A minibinder against a CsbD-like domain-containing protein from Nitrosomonadales

Target sequence: MNWDHIENNWDDFKGKIKQNWTEISDQQLEMVAGKRDRFARVIQRTYHIGPSEAELQLSDWQNSQINIDGHFYARSPLLHKHF

Starting binder: SNEVLDSAIKILEGFKERLKDEPEMRGFVAQLMDFLRLIKKGKATKFMLERLKRFLEELKEKYGGNPLFIEMKQVVEAIFKYLDAQQ

Folding the sequences together gives this model.
Amino acid sequence: MNWDHIENNWDDFKGKIKQNWTEISDQQLEMVAGKRDRFARVIQRTYHIGPSEAELQLSDWQNSQINIDGHFYARSPLLHKHF
Amino acid sequence: SNEVLDSAIKILEGFKERLKDEPEMRGFVAQLMDFLRLIKKGKATKFMLERLKRFLEELKEKYGGNPLFIEMKQVVEAIFKYLDAQQ
């Protein structure tokens, strides 16, 4: 999914983000304000991980968001097998 | 089962508190708990599990002699074994 879409709809994505990163607070998400670089830094600081790992997590999450003609869609089923 | 996942999350919550002065290990425990919650919601993937397994191996290299890491690792590896059996 294009990050411009995520930024422009940040309020819609904040709830989804908290499901993936439960340690990130509402106040931190307000400070991010939809900016990808700020969000990556919040992940790094909150979970004490390096930039490469945070980018990998963020890329994976971003690519899992549905976006077909204004709808969101998941990545390939082979990469998103459920437990 | 949700009961097994809930029990694992509860045990990991205890470790997260014991790890307050060990931010790398605490961060790992927090991420494993987030992953288990995603399993309960039907949103967890095999890619996420493989990432966590790799992260544990990195922590072993840094903290392998740490008694709290050794205790945590035993619990985490039991959780990974359970999850592998569900596939």

None of these binders was made or assayed; all structures and binding effects are computed predictions.

1. Predicted affinity after Asp34→Gly was sharply reduced. In the binder's second helix, Asp34 had rested against target Asn20, Trp21 and Thr22, hydrogen-bonding to Tyr47 and to Thr22's side chain and backbone. The variant could not be placed reliably, probably because glycine offers no side chain for this network.

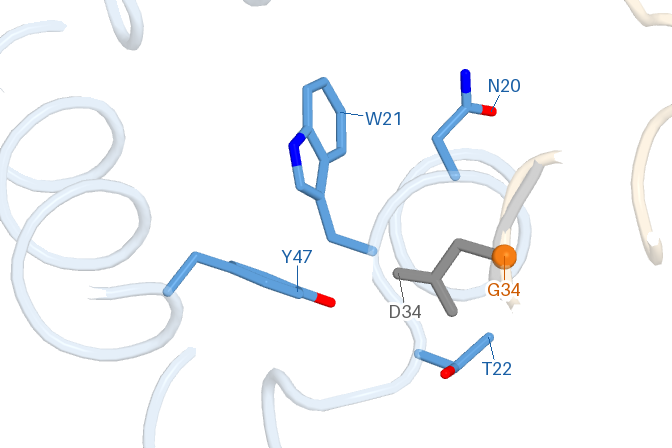
Asp34→Gly overlaid on the parent's pose near target Asn20, Trp21, Thr22 and Tyr47, with the old side chain gray, the new residue orange and the target blue. Here and below, any dashes link polar atoms that lie close in one sampled model; the text counts only contacts that most of the models share.

2. Against the parent, Asp34→Pro likely lost heavily on binding. No dependable pose emerged. Proline cannot replace the carboxylate's hydrogen bonds to target Thr22 and Tyr47, and it may also have bent the helix.

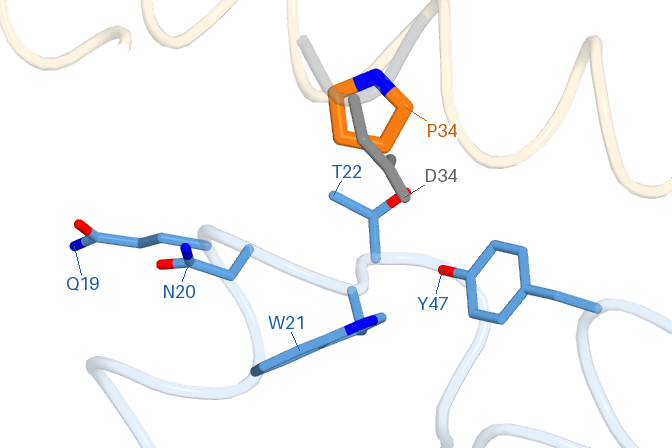
Asp34→Pro overlaid on the parent's pose near target Asn20, Trp21, Thr22 and Tyr47.

3. In the models, the Lys43→Gln variant seemed to bind less strongly than the parent. Lys43, in a binder loop, had hydrogen-bonded to target Gln19. Glutamine can hydrogen-bond too, so lysine's reach or charge may have mattered, but the variant's placement was too uncertain to tell.

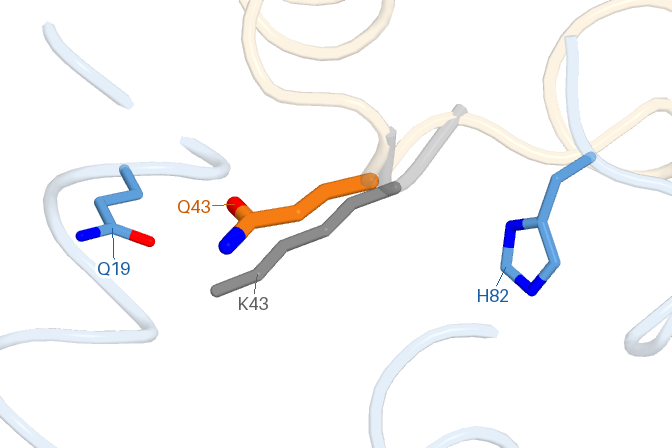
Lys43→Gln with target Gln19 and His82.

4. The complex with the Gln31→Ile variant was predicted to be much less tight than the parent's. Gln31, in the second helix, had leaned on target Tyr47 and hydrogen-bonded to Gln57. The variant had no trustworthy pose. Isoleucine branches right beside the backbone, which may have fitted poorly at this helical site.

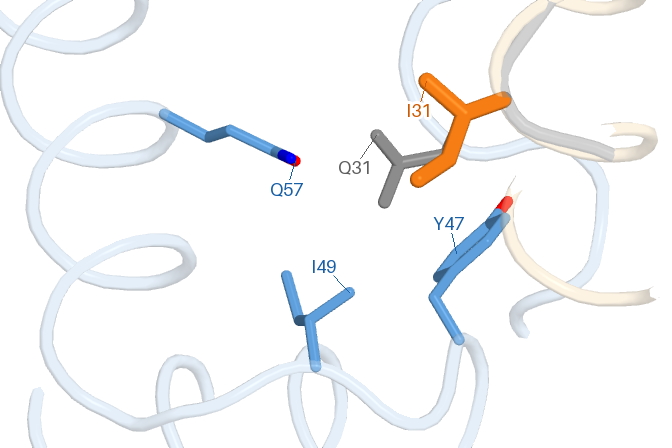
Gln31→Ile overlaid on the parent's pose near target Tyr47, Ile49 and Gln57.

5. Computed affinity after Phe35→Tyr fell steeply. Phe35, also in the second helix, had met the ring of target Phe83, whereas the variant's binding mode was unresolved. Tyrosine adds only a hydroxyl, suggesting that this spot lacked room or a partner for a polar group.

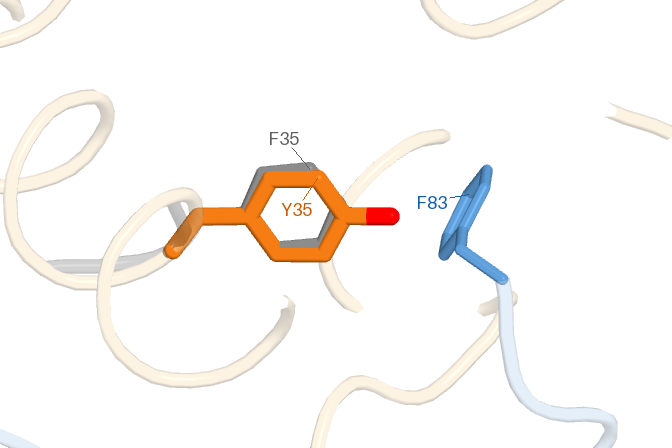
Phe35→Tyr overlaid on the parent's pose near target Phe83.

6. Against the parent, Ala30→Pro was predicted to lose by a wide margin. Ala30 had nestled against target Glu23 and Tyr47, and the variant found no convincing position. Proline lacks the amide hydrogen that a helix needs and probably distorted the binder's second helix.

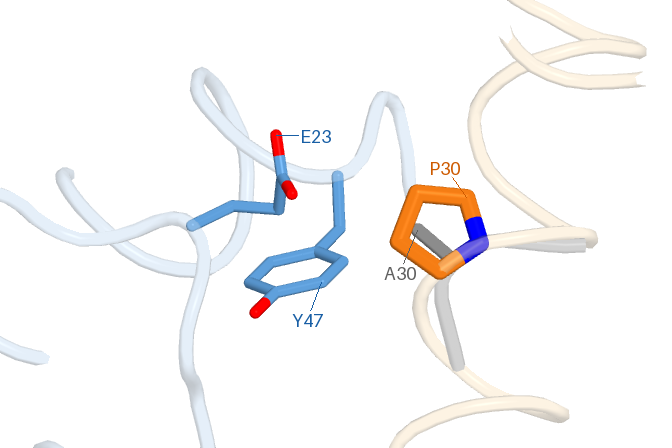
Ala30→Pro with target Glu23 and Tyr47.

7. The Phe55→Arg variant appeared in the models to bind more strongly than the parent. In the third helix, Phe55 had lain against target Ile49; arginine only grazed His48 and Ile49. Nearby, binder Arg51 gained a salt bridge to target Asp60. Extra positive charge may have suited a target helix carrying Glu53 and Asp60. This variant became the parent.

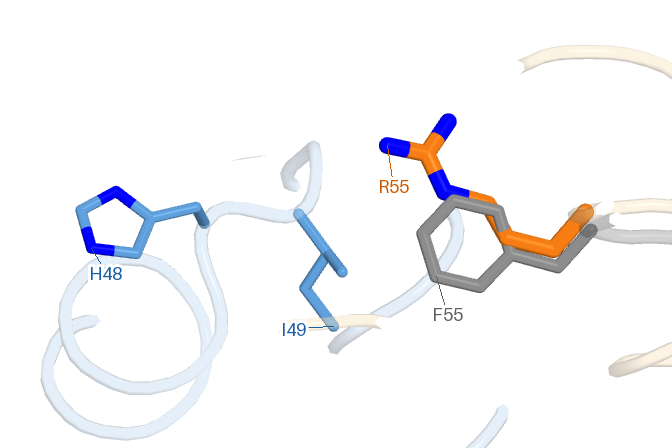
Phe55→Arg with target His48 and Ile49.

8. The modelled complex with the Thr45→Val variant was far weaker than the parent's. Thr45, in the loop before the third helix, had sat against target His80. The variant could not be positioned with confidence. Valine is nearly the same shape with a methyl replacing the hydroxyl, which pointed to a role for that polar group.

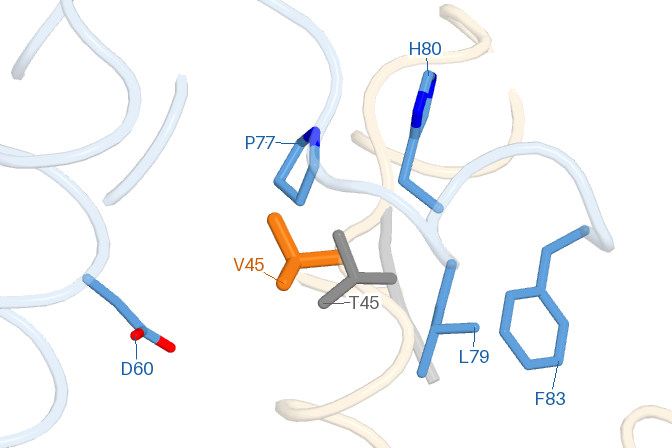
Thr45→Val overlaid on the parent's pose near target Asp60, Leu79, His80 and Phe83.

9. Predicted affinity after Leu83→Trp was reduced. Leu83, in the binder's fourth helix, had brushed target Phe83, while tryptophan made no lasting contact. Binder Arg51 gained packing against target Glu53, but binder Phe35 and Ile39 lost target Phe83, and binder Leu38 lost target Asn20. The bulky indole may have disrupted the hydrophobic seat for the target's last residue.

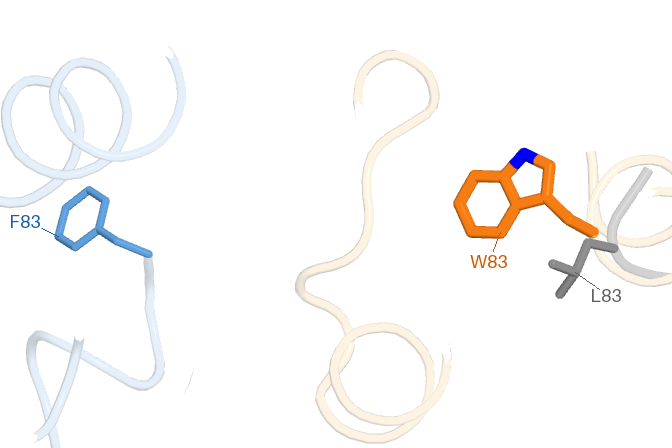
Leu83→Trp with target Phe83.

10. Against the parent, Phe47→Leu likely lost on binding. Early in the third helix, Phe47 had covered target Asp60; leucine touched target Leu79 instead. The smaller side chain apparently could not replace the broad ring against the target's helix.

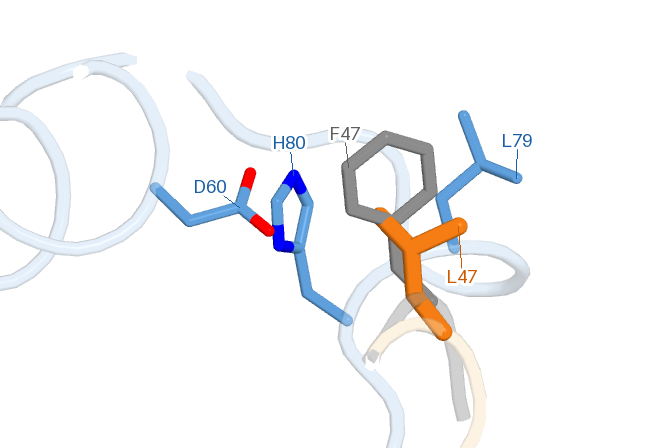
Phe47→Leu with target Asp60, Leu79 and His80.

11. The Met48→Lys variant was predicted to bind much more strongly than the parent. Met48, in the third helix, had scarcely reached target Asn20, whereas lysine hydrogen-bonded to it. Binder Gln87 also gained contact with target Phe83, although binder Arg51 lost its contact with target Gln57 and its salt bridge to Asp60. A flexible chain ending in a charged donor probably suited these polar surroundings better than a thioether. The change was carried forward.

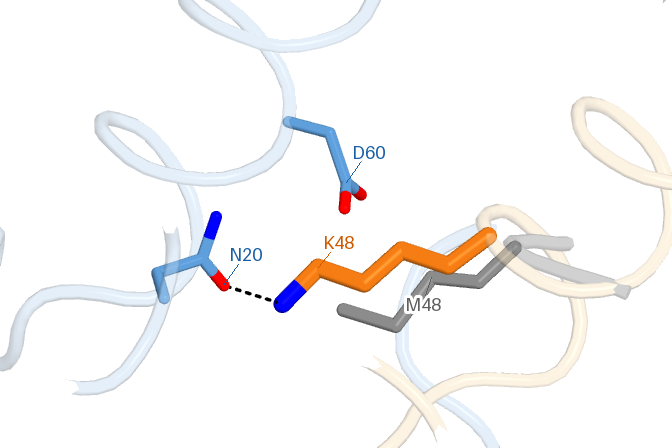
Met48→Lys with target Asn20 and Asp60.

12. The complex with the Phe47→Val variant was computed to be less tight than the parent's. Valine gave up the ring's contact with target Asp60 and held no other consistently. Binder Arg51 switched its salt bridge from target Glu53 to Asp60, and binder Asp34 traded packing against target Asn20 for Tyr47. As with leucine, a smaller aliphatic group seemed unable to fill the space.

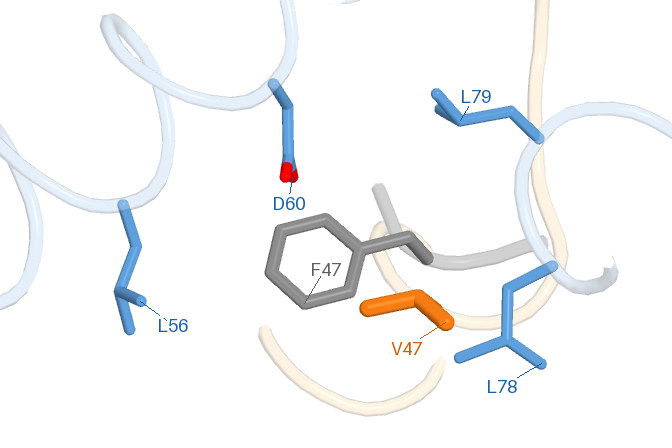
Phe47→Val with target Leu56, Asp60, Leu78 and Leu79.

13. Modelled affinity after Arg51→Lys was greatly reduced. Arg51, in the third helix, had formed a salt bridge with target Glu53; the variant's pose was uncertain. Since lysine keeps the charge, arginine's longer reach and flat, hydrogen-bonding guanidinium were probably what counted.

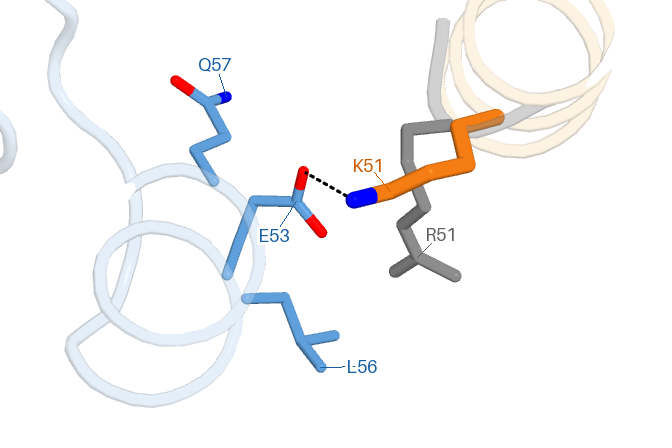
Arg51→Lys with target Glu53, Leu56 and Gln57.

14. Against the parent, Lys46→Trp likely tied on binding. At the start of the third helix, either residue made a backbone-to-backbone hydrogen bond with target Lys81 and lay against Lys81 and Phe83. Binder Thr45 gained contact with target His80 and His82, while binder Gln87 lost target Phe83. Reliance on the main chain may explain the tolerance. The parent was retained.

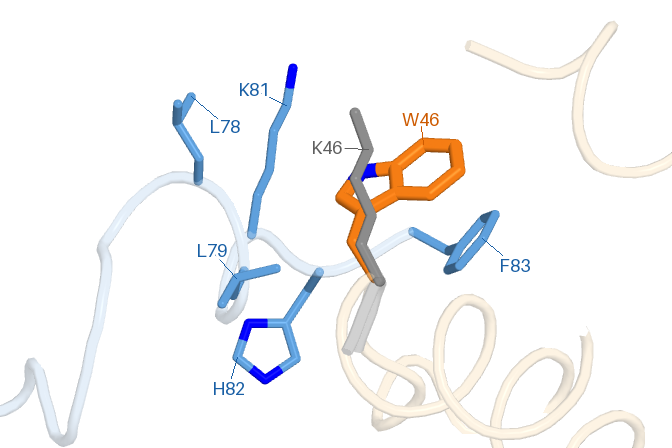
Lys46→Trp with target Lys81, His82 and Phe83.

15. The Gly27→Val variant seemed, as modelled, to bind far less strongly than the parent. Gly27, in the second helix, had just skimmed target Tyr47. No reliable pose was found with valine, whose branched side chain plausibly blocked the close approach that glycine allowed.

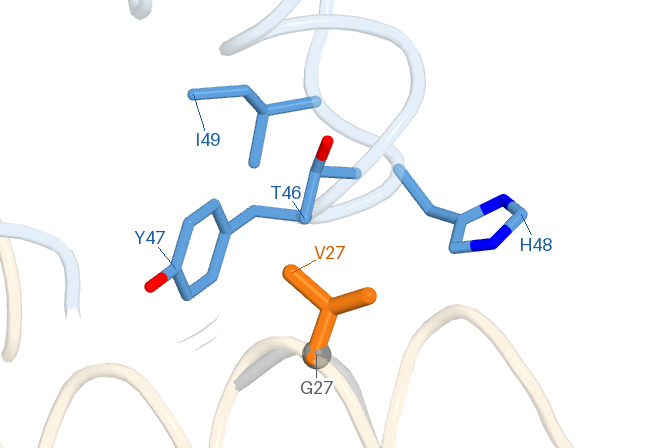
Gly27→Val overlaid on the parent's pose near target Thr46, Tyr47, His48 and Ile49.

16. The predicted complex with the Thr45→His variant was weaker than the parent's. Threonine had lightly touched target Asp60, Leu79, Lys81, His82 and Phe83; histidine only grazed Ser64. Binder Ala44 lost its backbone hydrogen bond to target His82, though binder Arg51 regained its salt bridge to Asp60. Together with valine, this suggested that the site needed a side chain both small and polar.

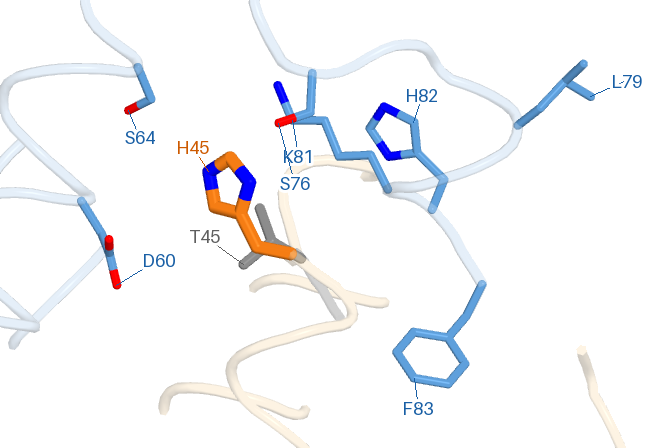
Thr45→His with target Asp60, Ser64, Lys81, His82 and Phe83.

17. Predicted affinity after Gln31→Leu was improved. Leucine kept the contact with target Tyr47 and gave up the hydrogen bond to Gln57, which was evidently dispensable. A nonpolar side chain probably suited the tyrosine ring. Unlike isoleucine, leucine branches farther from the backbone and favors helices, which may explain their opposite outcomes. This variant became the parent.

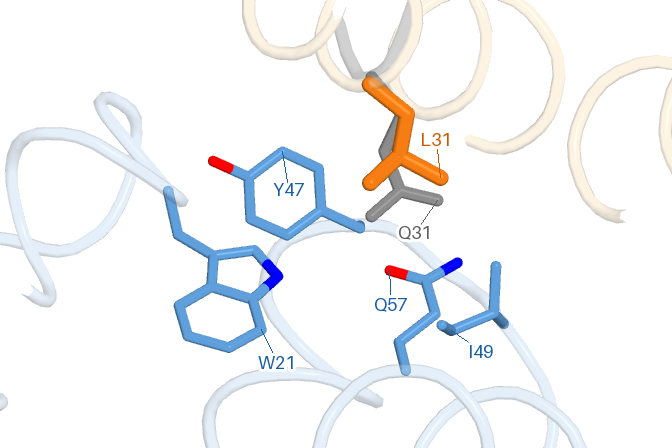
Gln31→Leu with target Trp21, Tyr47, Ile49 and Gln57.

18. Against the parent, Asp84→Glu was predicted to tie. Neither acid, in the fourth helix, kept contact with the target. Binder Lys46 gained contact with target Leu79, while the main-chain hydrogen bonds from binder Ala44 to target Phe83 and from binder Lys46 to target Lys81 disappeared. The contacts did not explain why these shifts cost nothing. The parent was retained.

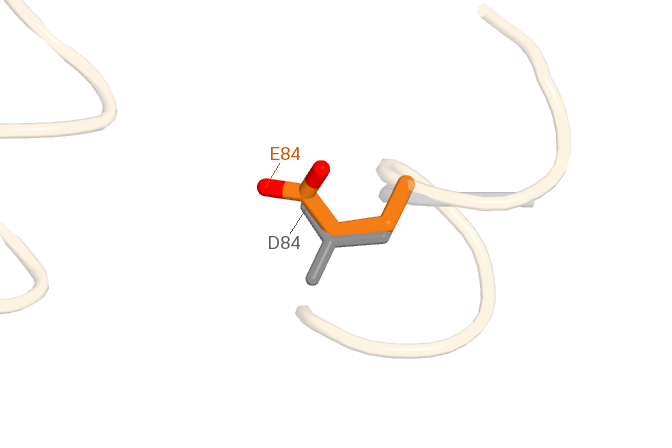
Asp84→Glu, with no target residue near enough to be drawn.

19. The Asp34→Asn variant was expected to bind much less strongly than the parent. Asparagine still hydrogen-bonded to target Thr22 and Tyr47, but its backbone partner shifted from Thr22 to Asn20, and the packing against Asn20, Trp21 and Thr22 was lost. Binder Arg37 also lost its hydrogen bond to target Thr22, and binder Leu38 its contact with Asn20. With glycine and proline, this implied a need for the carboxylate itself, whose oxygens both accept hydrogen bonds.

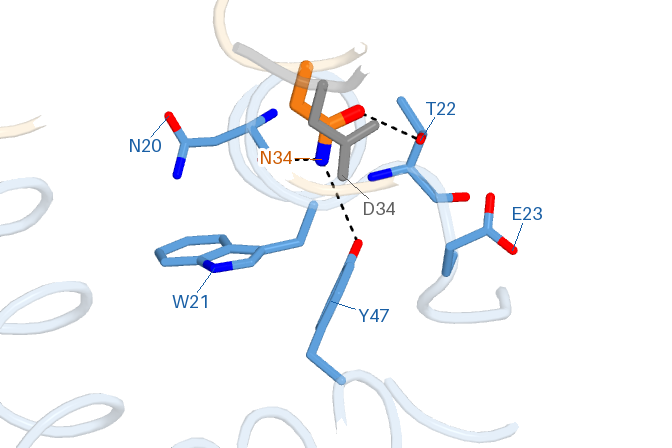
Asp34→Asn with target Asn20, Trp21, Thr22 and Tyr47.

The best design was variant 17, carrying Phe55→Arg, Met48→Lys and Gln31→Leu. It was predicted to bind far better than the starting binder, with a confidently modelled interface.

Final binder: SNEVLDSAIKILEGFKERLKDEPEMRGFVALLMDFLRLIKKGKATKFKLERLKRRLEELKEKYGGNPLFIEMKQVVEAIFKYLDAQQ

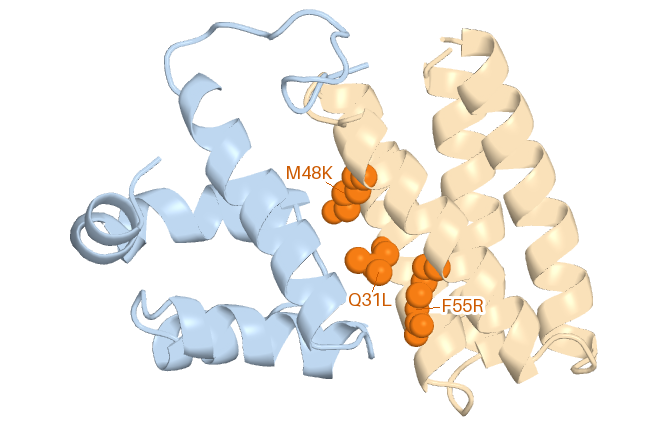
The whole final complex, with the target pale blue, the binder pale orange and the changed side chains as orange spheres.

The predictions favored a binder helix lying closely against target residues 19–23 and Tyr47. It needed aspartate at 34 for hydrogen bonds to target Thr22 and Tyr47, small residues at 27 and 30, and preferably leucine at 31. Around this core, binder Lys16 and Arg26 paired with target Glu23, Arg37 bonded to target Thr22, and Lys43 to target Gln19.

In the third helix, the models favored an aromatic ring at 47 against target Leu56 and Asp60, arginine at 51 for target Glu53, and basic residues at 48 and 55. In the final model, Arg55 bonded to the backbone of target His48, although Lys48's earlier bond to target Asn20 was not evident.

The target's tail was held by main-chain hydrogen bonds from binder residues 44 and 46, and by binder Phe35, Leu49 and Gln87 around target Phe83. Threonine was preferred at 45, where it finally bonded to target Asp60 and touched His80. Positions 46 and 84 tolerated the changes tried.

The predictions disfavored proline in the second helix, beta-branched residues at 27 or 31, added bulk at 83 and smaller aliphatic residues at 47. Conservative-looking changes were no safer: Asp34→Asn, Phe35→Tyr, Thr45→Val and Arg51→Lys each carried a large predicted cost.